Mutations in a minibinder against a Sphingorhabdus DUF3617 domain-containing protein

The target was a DUF3617 domain-containing protein from Sphingorhabdus sp.

Target sequence: MSFALFRWLPIAFVSIGGCGSGATSELTAAQNANPKPGLWQTTTTLISVVPELQGEAKAAIDKLREPQVESICVSGTVPKIGETAFNLPCRYSKIADEGSRVQREAVCTGQDTVTWTGVRSSNDYDFRIEVKKIDPQSGRTLRTVVTQERGRRLGDC

Starting minibinder sequence: MPFFLEELRKYNIKVYEDEDGNKIYEFFDPEEEVDKDDPNVFRLSDEEDLEKLKKMLTAKDLIKIIAFMAENEDVILGFIDFYFRYIEK

All structures and binding outcomes described here were computed predictions, and none was measured in an experiment.

Carrying A67N/I80V, the first candidate was predicted to bind worse than its parent (the best design so far, here the starting one). In binder helix 3, N67 still lay against target V131 and V145, placing a polar amide on hydrophobic side chains. In helix 4, the shorter V80 kept target A60 but no longer reached I61. The binder shifted, and its I66 lost a backbone hydrogen bond to target R143. Either mutation could have been responsible.

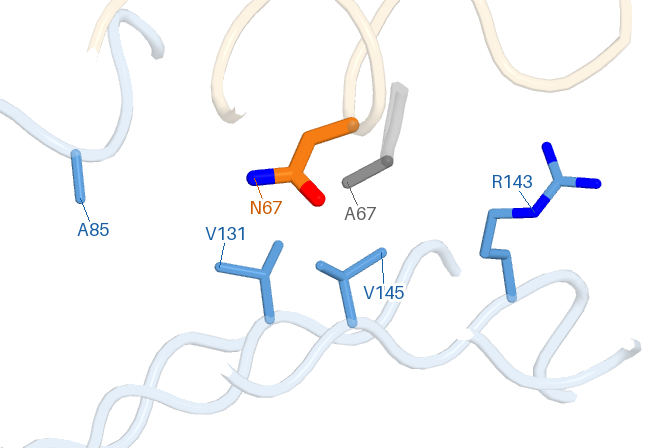
A67N near target V131, R143 and V145, with the old side chain in gray, the new one in orange and target residues in blue. Dashes in these pictures mark polar contacts in a single prediction; some don't hold up in repeat predictions, and the text doesn't count them.

Given K23R/F84E, the candidate was expected to fall short of the parent in binding. Binder F84, in helix 4, had rested against target K63, L64 and Q68, whereas E84 made only a salt bridge to K63. In strand 2, R23 gave up the lysine's contact with target T84, and the binder moved. An exposed charge pair may have been a poor exchange for aromatic packing.

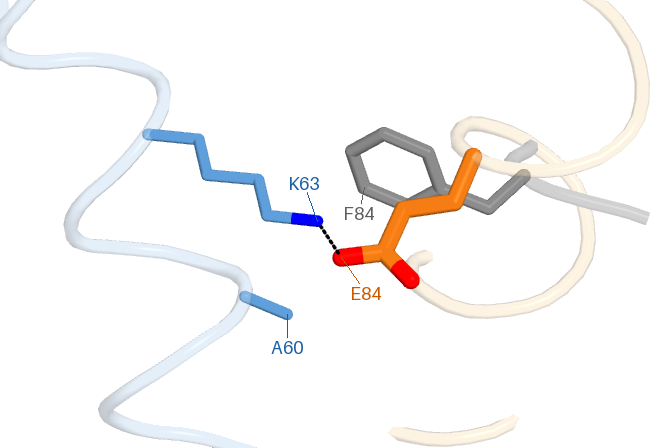
F84E beside target A60 and K63, with the old binder laid onto the new pose.

The L57N/A59Y/I63F/I66Y candidate showed greatly reduced predicted binding. In the parent's helix 3, A59 sat against target T44 and Q68, I63 against target L46 and T147, and I66 against target I61. Aromatic rings at all three may have overcrowded that face, but the binder could not be placed reliably, so there were no new contacts to confirm this.

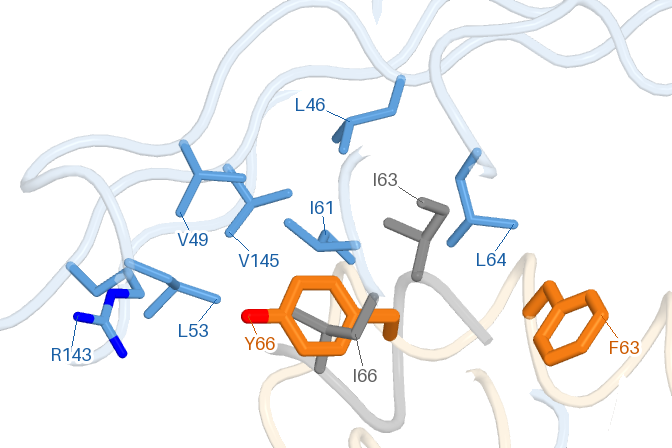
I66Y and I63F with target L46, V49, I61, L64, R143 and V145.

With K23Y/F27Y/A67E/I80V, the binder was modelled as binding less well than the parent. The new strand 2 tyrosines made no lasting contact, where K23 had met target T84 and F27 had met target F86. Binder E67 put a charge against target V131 and V145, which is generally costly, and binder V80 again lost target I61. The pose changed, and the loss could not be assigned to one mutation.

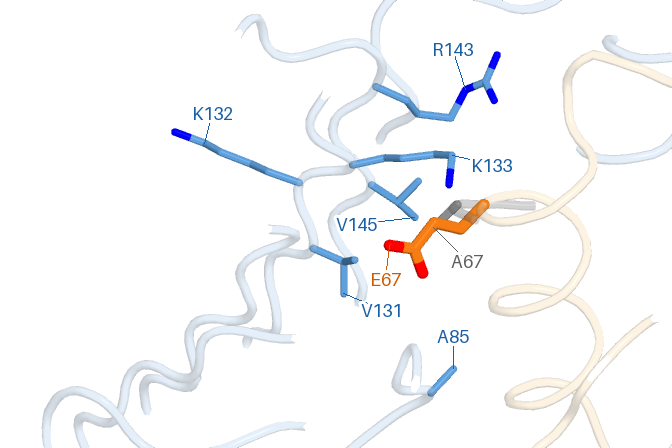
A67E among target V131, K132, K133, R143 and V145.

Given I24V/K89F, the candidate was expected to roughly equal the parent in binding. Binder position 24, in strand 2, only grazed target A85 with either side chain, and the terminal position 89 stayed out of the interface. A backbone hydrogen bond appeared between binder D20 and target K80 without evident benefit, and the mutations were not kept.

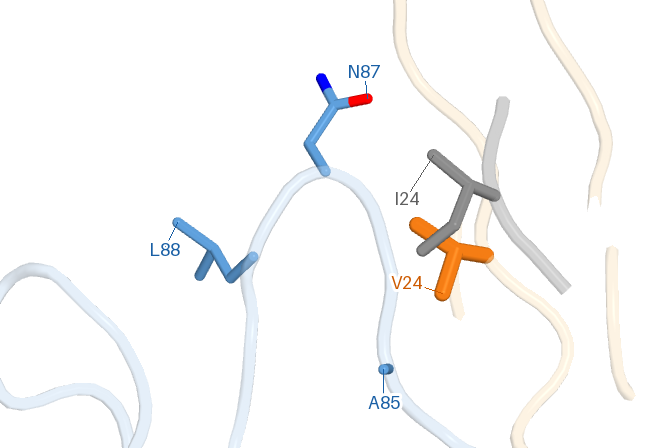
I24V near target A85, N87 and L88.

The I66V/E73D candidate showed essentially unchanged predicted binding. Binder V66 preserved both the packing on target I61 and the backbone hydrogen bond to target R143, suggesting that a smaller branched side chain sufficed. In helix 4, the shorter D73 largely withdrew from target A57 at little apparent cost. The starting design remained the parent.

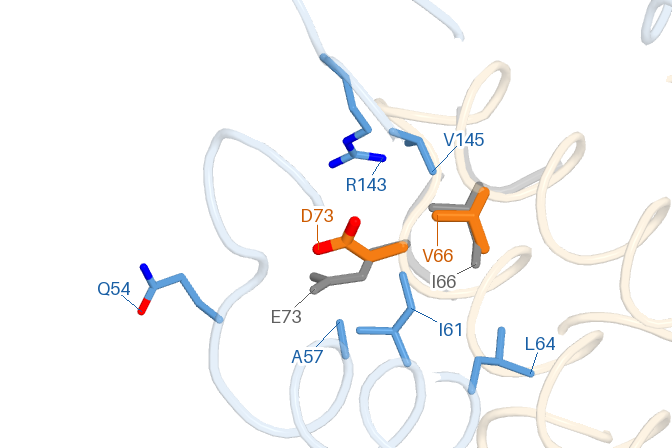
I66V and E73D with target A57, I61, L64 and R143.

Carrying F4Y/A67N/L77I/F84Y, the binder was predicted to bind more weakly than the parent. Its Y84 added hydrogen bonds to target Q68 and the K63 backbone, and its I77 reached target A60. However, binder Y4 drew back from target E56 and binder N67 lost target V145. The pose shifted, breaking the bond from the binder's I66 backbone to target R143. The gains on helix 4 apparently did not offset the losses elsewhere.

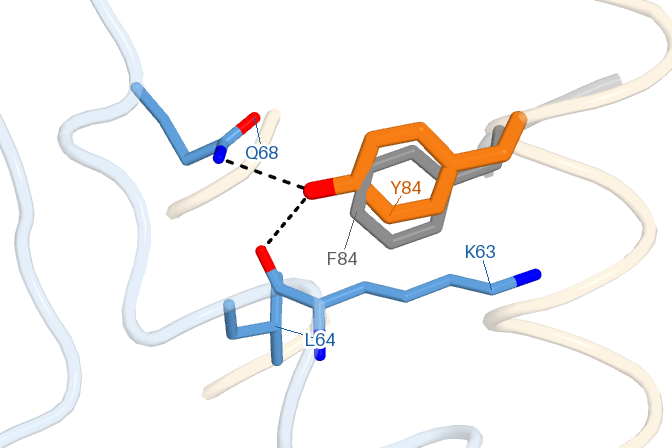
F84Y beside target K63, L64 and Q68.

Given K60R/A70Y, the candidate was expected to surpass the parent in binding. Binder R60, in helix 3, maintained the salt bridge to target E149. In the loop after that helix, A70 had scarcely reached target R143, while Y70 lay against target K133, L142 and R143. A ring can pack well along the aliphatic stems of lysine and arginine, making this a plausible source of the gain, though neither mutation was tested alone. This candidate became the parent.

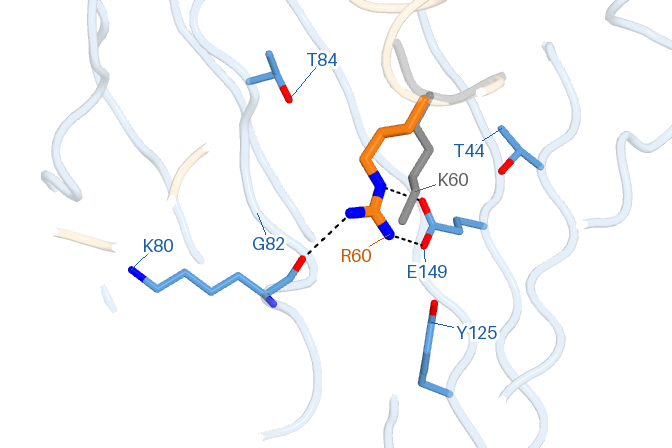
K60R with target T44, T84, Y125 and E149.

The F4Q/I66A candidate showed reduced predicted binding relative to the new parent. In helix 1, Q4 lost most of the ring's contact with target E56. Binder A66 retained only marginal contact with target I61 and R143, without the backbone hydrogen bond. Since valine had been tolerated here, alanine was probably too small to fill the site, although F4Q may also have contributed.

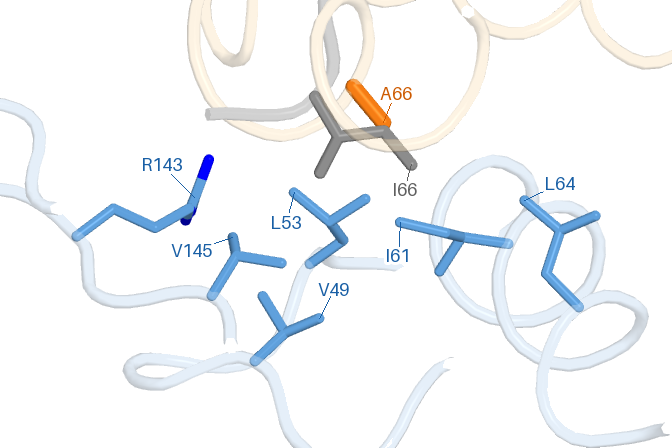
I66A among target V49, I61, L64, R143 and V145.

With F4R/I65Y, the binder was predicted to bind far worse than the parent. Its R4 formed a salt bridge with target E56, but its Y65, in helix 3, lost the isoleucine's hydrophobic contact with target F86, and the pose moved. The larger tyrosine may not have fitted where isoleucine had, and the new charge pair did not rescue the combination.

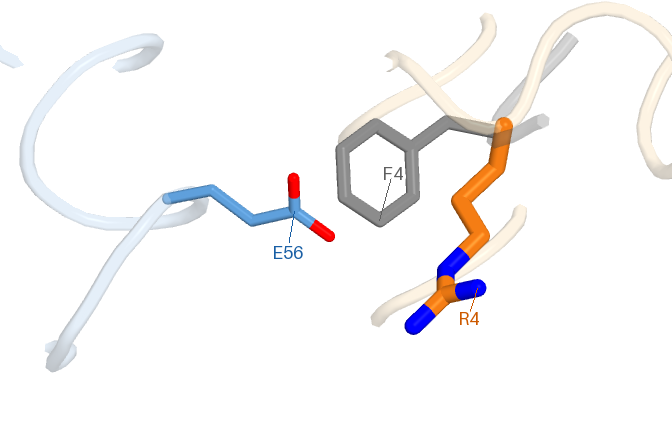
F4R beside target E56.

Given Y70F/Y83F, the candidate was expected to fall far short of the parent in binding. Each mutation removed only a hydroxyl. In helix 4, F83 could not make the tyrosine's hydrogen bond to target E70, and binder F70 left target K133 and L142 and merely brushed R143. One or both hydroxyls therefore seemed important, perhaps for holding the rings in position.

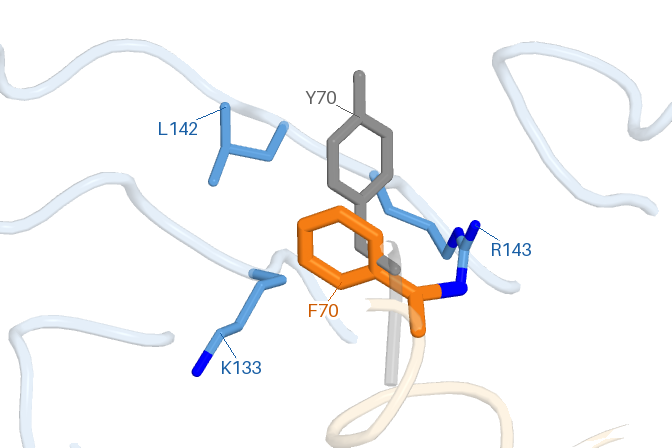
Y70F near target K133, L142 and R143.

The F42L/M56V/K64R/A67Y candidate showed improved predicted binding. Binder A67 had touched only target V131 and V145. Y67 kept both and extended to target D112, K132, K133 and R143, hydrogen bonding to D112, to the K132 and K133 backbones and, through its own backbone, to R143. Tyrosine seemed to suit this mixed site by offering a ring to the valines and a hydroxyl to the polar groups beyond.

Binder R64 packed against target E83 and F86 and hydrogen bonded to the E83 backbone, where the parent's lysine had made only glancing contact. Binder positions 42 and 56 stayed off the interface. Nearby, binder F68 lost target D112 and V131, and binder Y70 lost target L142. The contacts pointed to Y67 and R64 without separating their effects, and all four mutations passed into the new parent.

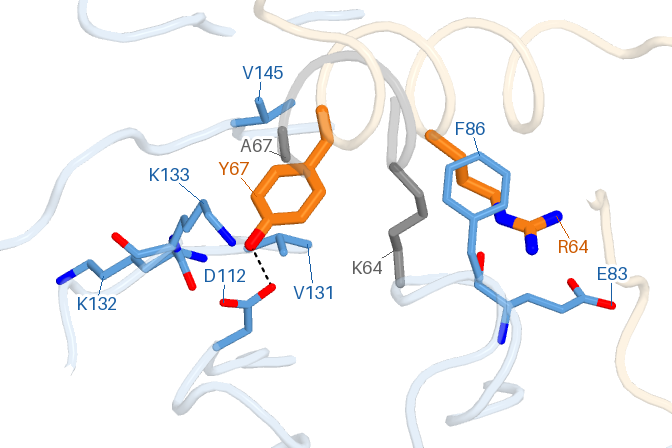
A67Y and K64R with target E83, F86, D112, V131, K132, K133 and V145.

Carrying F4R/A59F/L62F/L77V, the binder was modelled as binding much worse than this parent. Its F59 touched more of the target than alanine had, adding L64, and its F62 and V77 kept their predecessors' partners. Yet the binder shifted: R4 left target E56, Y25 and F27 left target F86, and I63 left target L46. The added bulk early in helix 3 may have levered these other contacts apart.

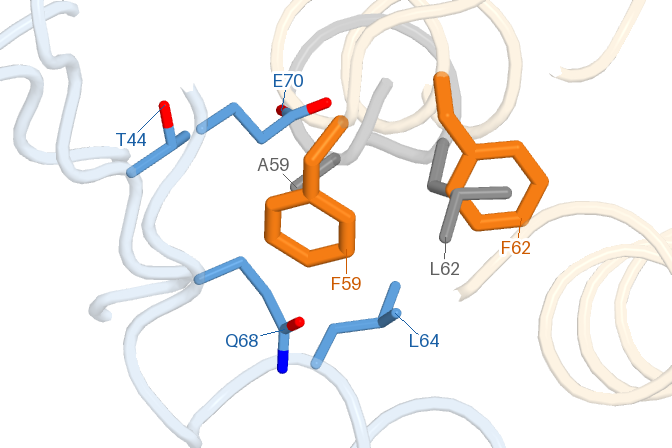
A59F and L62F against target T44, L64, Q68 and E70.

Given L57F/A59I, the candidate was expected to trail the parent in binding. Binder loop position 57 had no stable contact before or after. Binder I59 kept the alanine's contacts and added packing on target E70. Although binder R60 and Y70 gained partners, binder I63 lost target L46 and binder I76 lost target I61. This suggested that even moderate bulk at 59 disturbed the seating of helix 3, though an effect of L57F was not excluded.

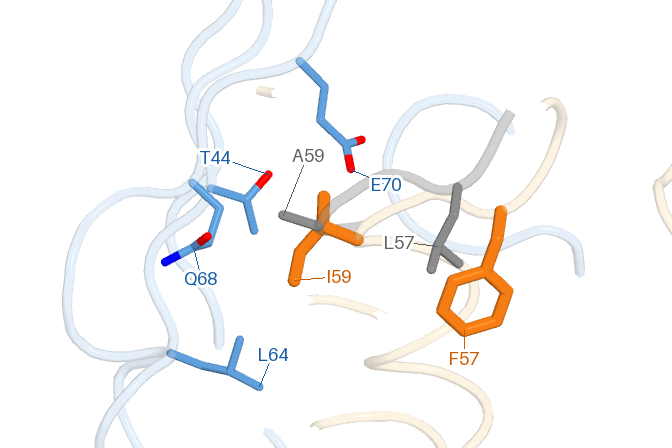
A59I and L57F with target T44, L64, Q68 and E70.

The L77A/E88K candidate showed about the same predicted binding as the parent. Binder A77 kept target A57 but lost E56, while binder K88, near the C terminus, hydrogen bonded to the backbone of target V69. Small gains and losses may have cancelled, or neither position mattered much. The parent was retained.

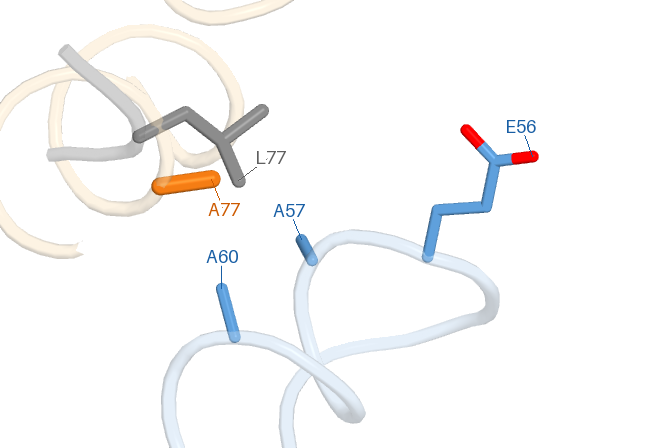
L77A near target E56, A57 and A60.

With A59N/L62F/Y67W/I76Y, the binder was predicted to bind far more weakly than the parent. Its W67 lost the tyrosine's whole hydrogen bond network and lay instead against target L46, V49, I61 and V145. Binder N59 lost target T44 and Q68, while binder F62 and Y76 kept their positions' contacts. In the shifted pose, binder Y25 and F27 came off target F86, and binder I63 off target L46. Tryptophan, larger and lacking the hydroxyl, probably could not stand in for tyrosine, but the other mutations may have shared the cost.

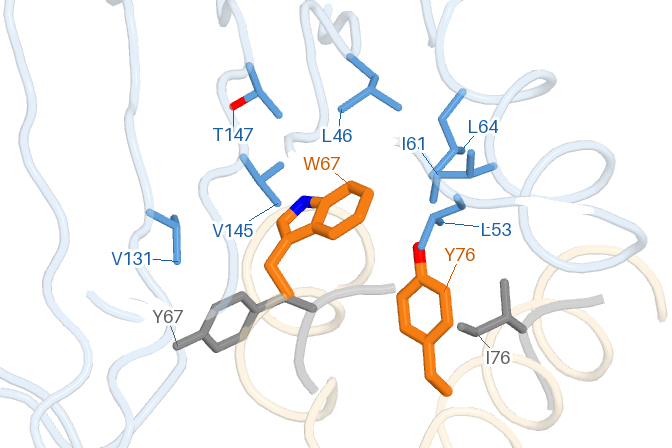
Y67W and I76Y with target L46, L53, I61, V131 and V145.

The best design overall carried F42L/M56V/K60R/K64R/A67Y/A70Y. It was predicted to bind far better than the starting design, with a confidently modelled interface.

Final sequence: MPFFLEELRKYNIKVYEDEDGNKIYEFFDPEEEVDKDDPNVLRLSDEEDLEKLKKVLTARDLIRIIYFMYENEDVILGFIDFYFRYIEK

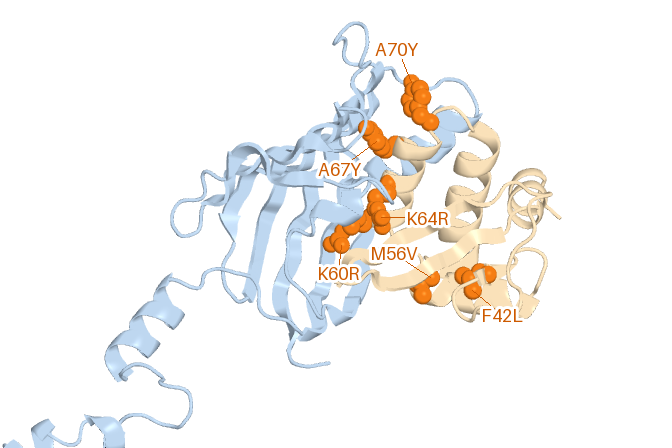
The whole final complex, with the target in pale blue, the binder in pale orange and side chains that differ from the start as orange spheres.

For this target, the predictions favored an interface centered on binder helix 3. They preferred alanine at 59 against target T44 and Q68, and branched aliphatic residues at 63 (target L46 and T147), 65 (target F86) and 66 (target I61), where valine also served. Arginine at binder 60 and 64 suited the acidic target E149 and E83. Tyrosine was favored at binder 67, between the target's valines and D112, at 83, beside target E70, and at 70, against target R143, although that ring's other partners varied and were V49, P51 and L53 in the final model. On the flanks, binder Y25 and F27 covered target F86, while binder F4, I80 and F84 lay along the target helix from E56 to L64. Binder 24, 73, 77, 88 and 89 tolerated some change.

The predictions disfavored candidates that enlarged binder 59, put aromatic rings at 62, 63, 65 or 66, trimmed 66 to alanine or 80 to valine, replaced F4 or F84, removed the hydroxyls at 70 and 83, or placed asparagine, glutamate or tryptophan at 67. Because mutations always came in groups, each preference remained an inference. A new salt bridge or hydrogen bond did not improve predicted binding when the binder shifted and lost hydrophobic packing it already had.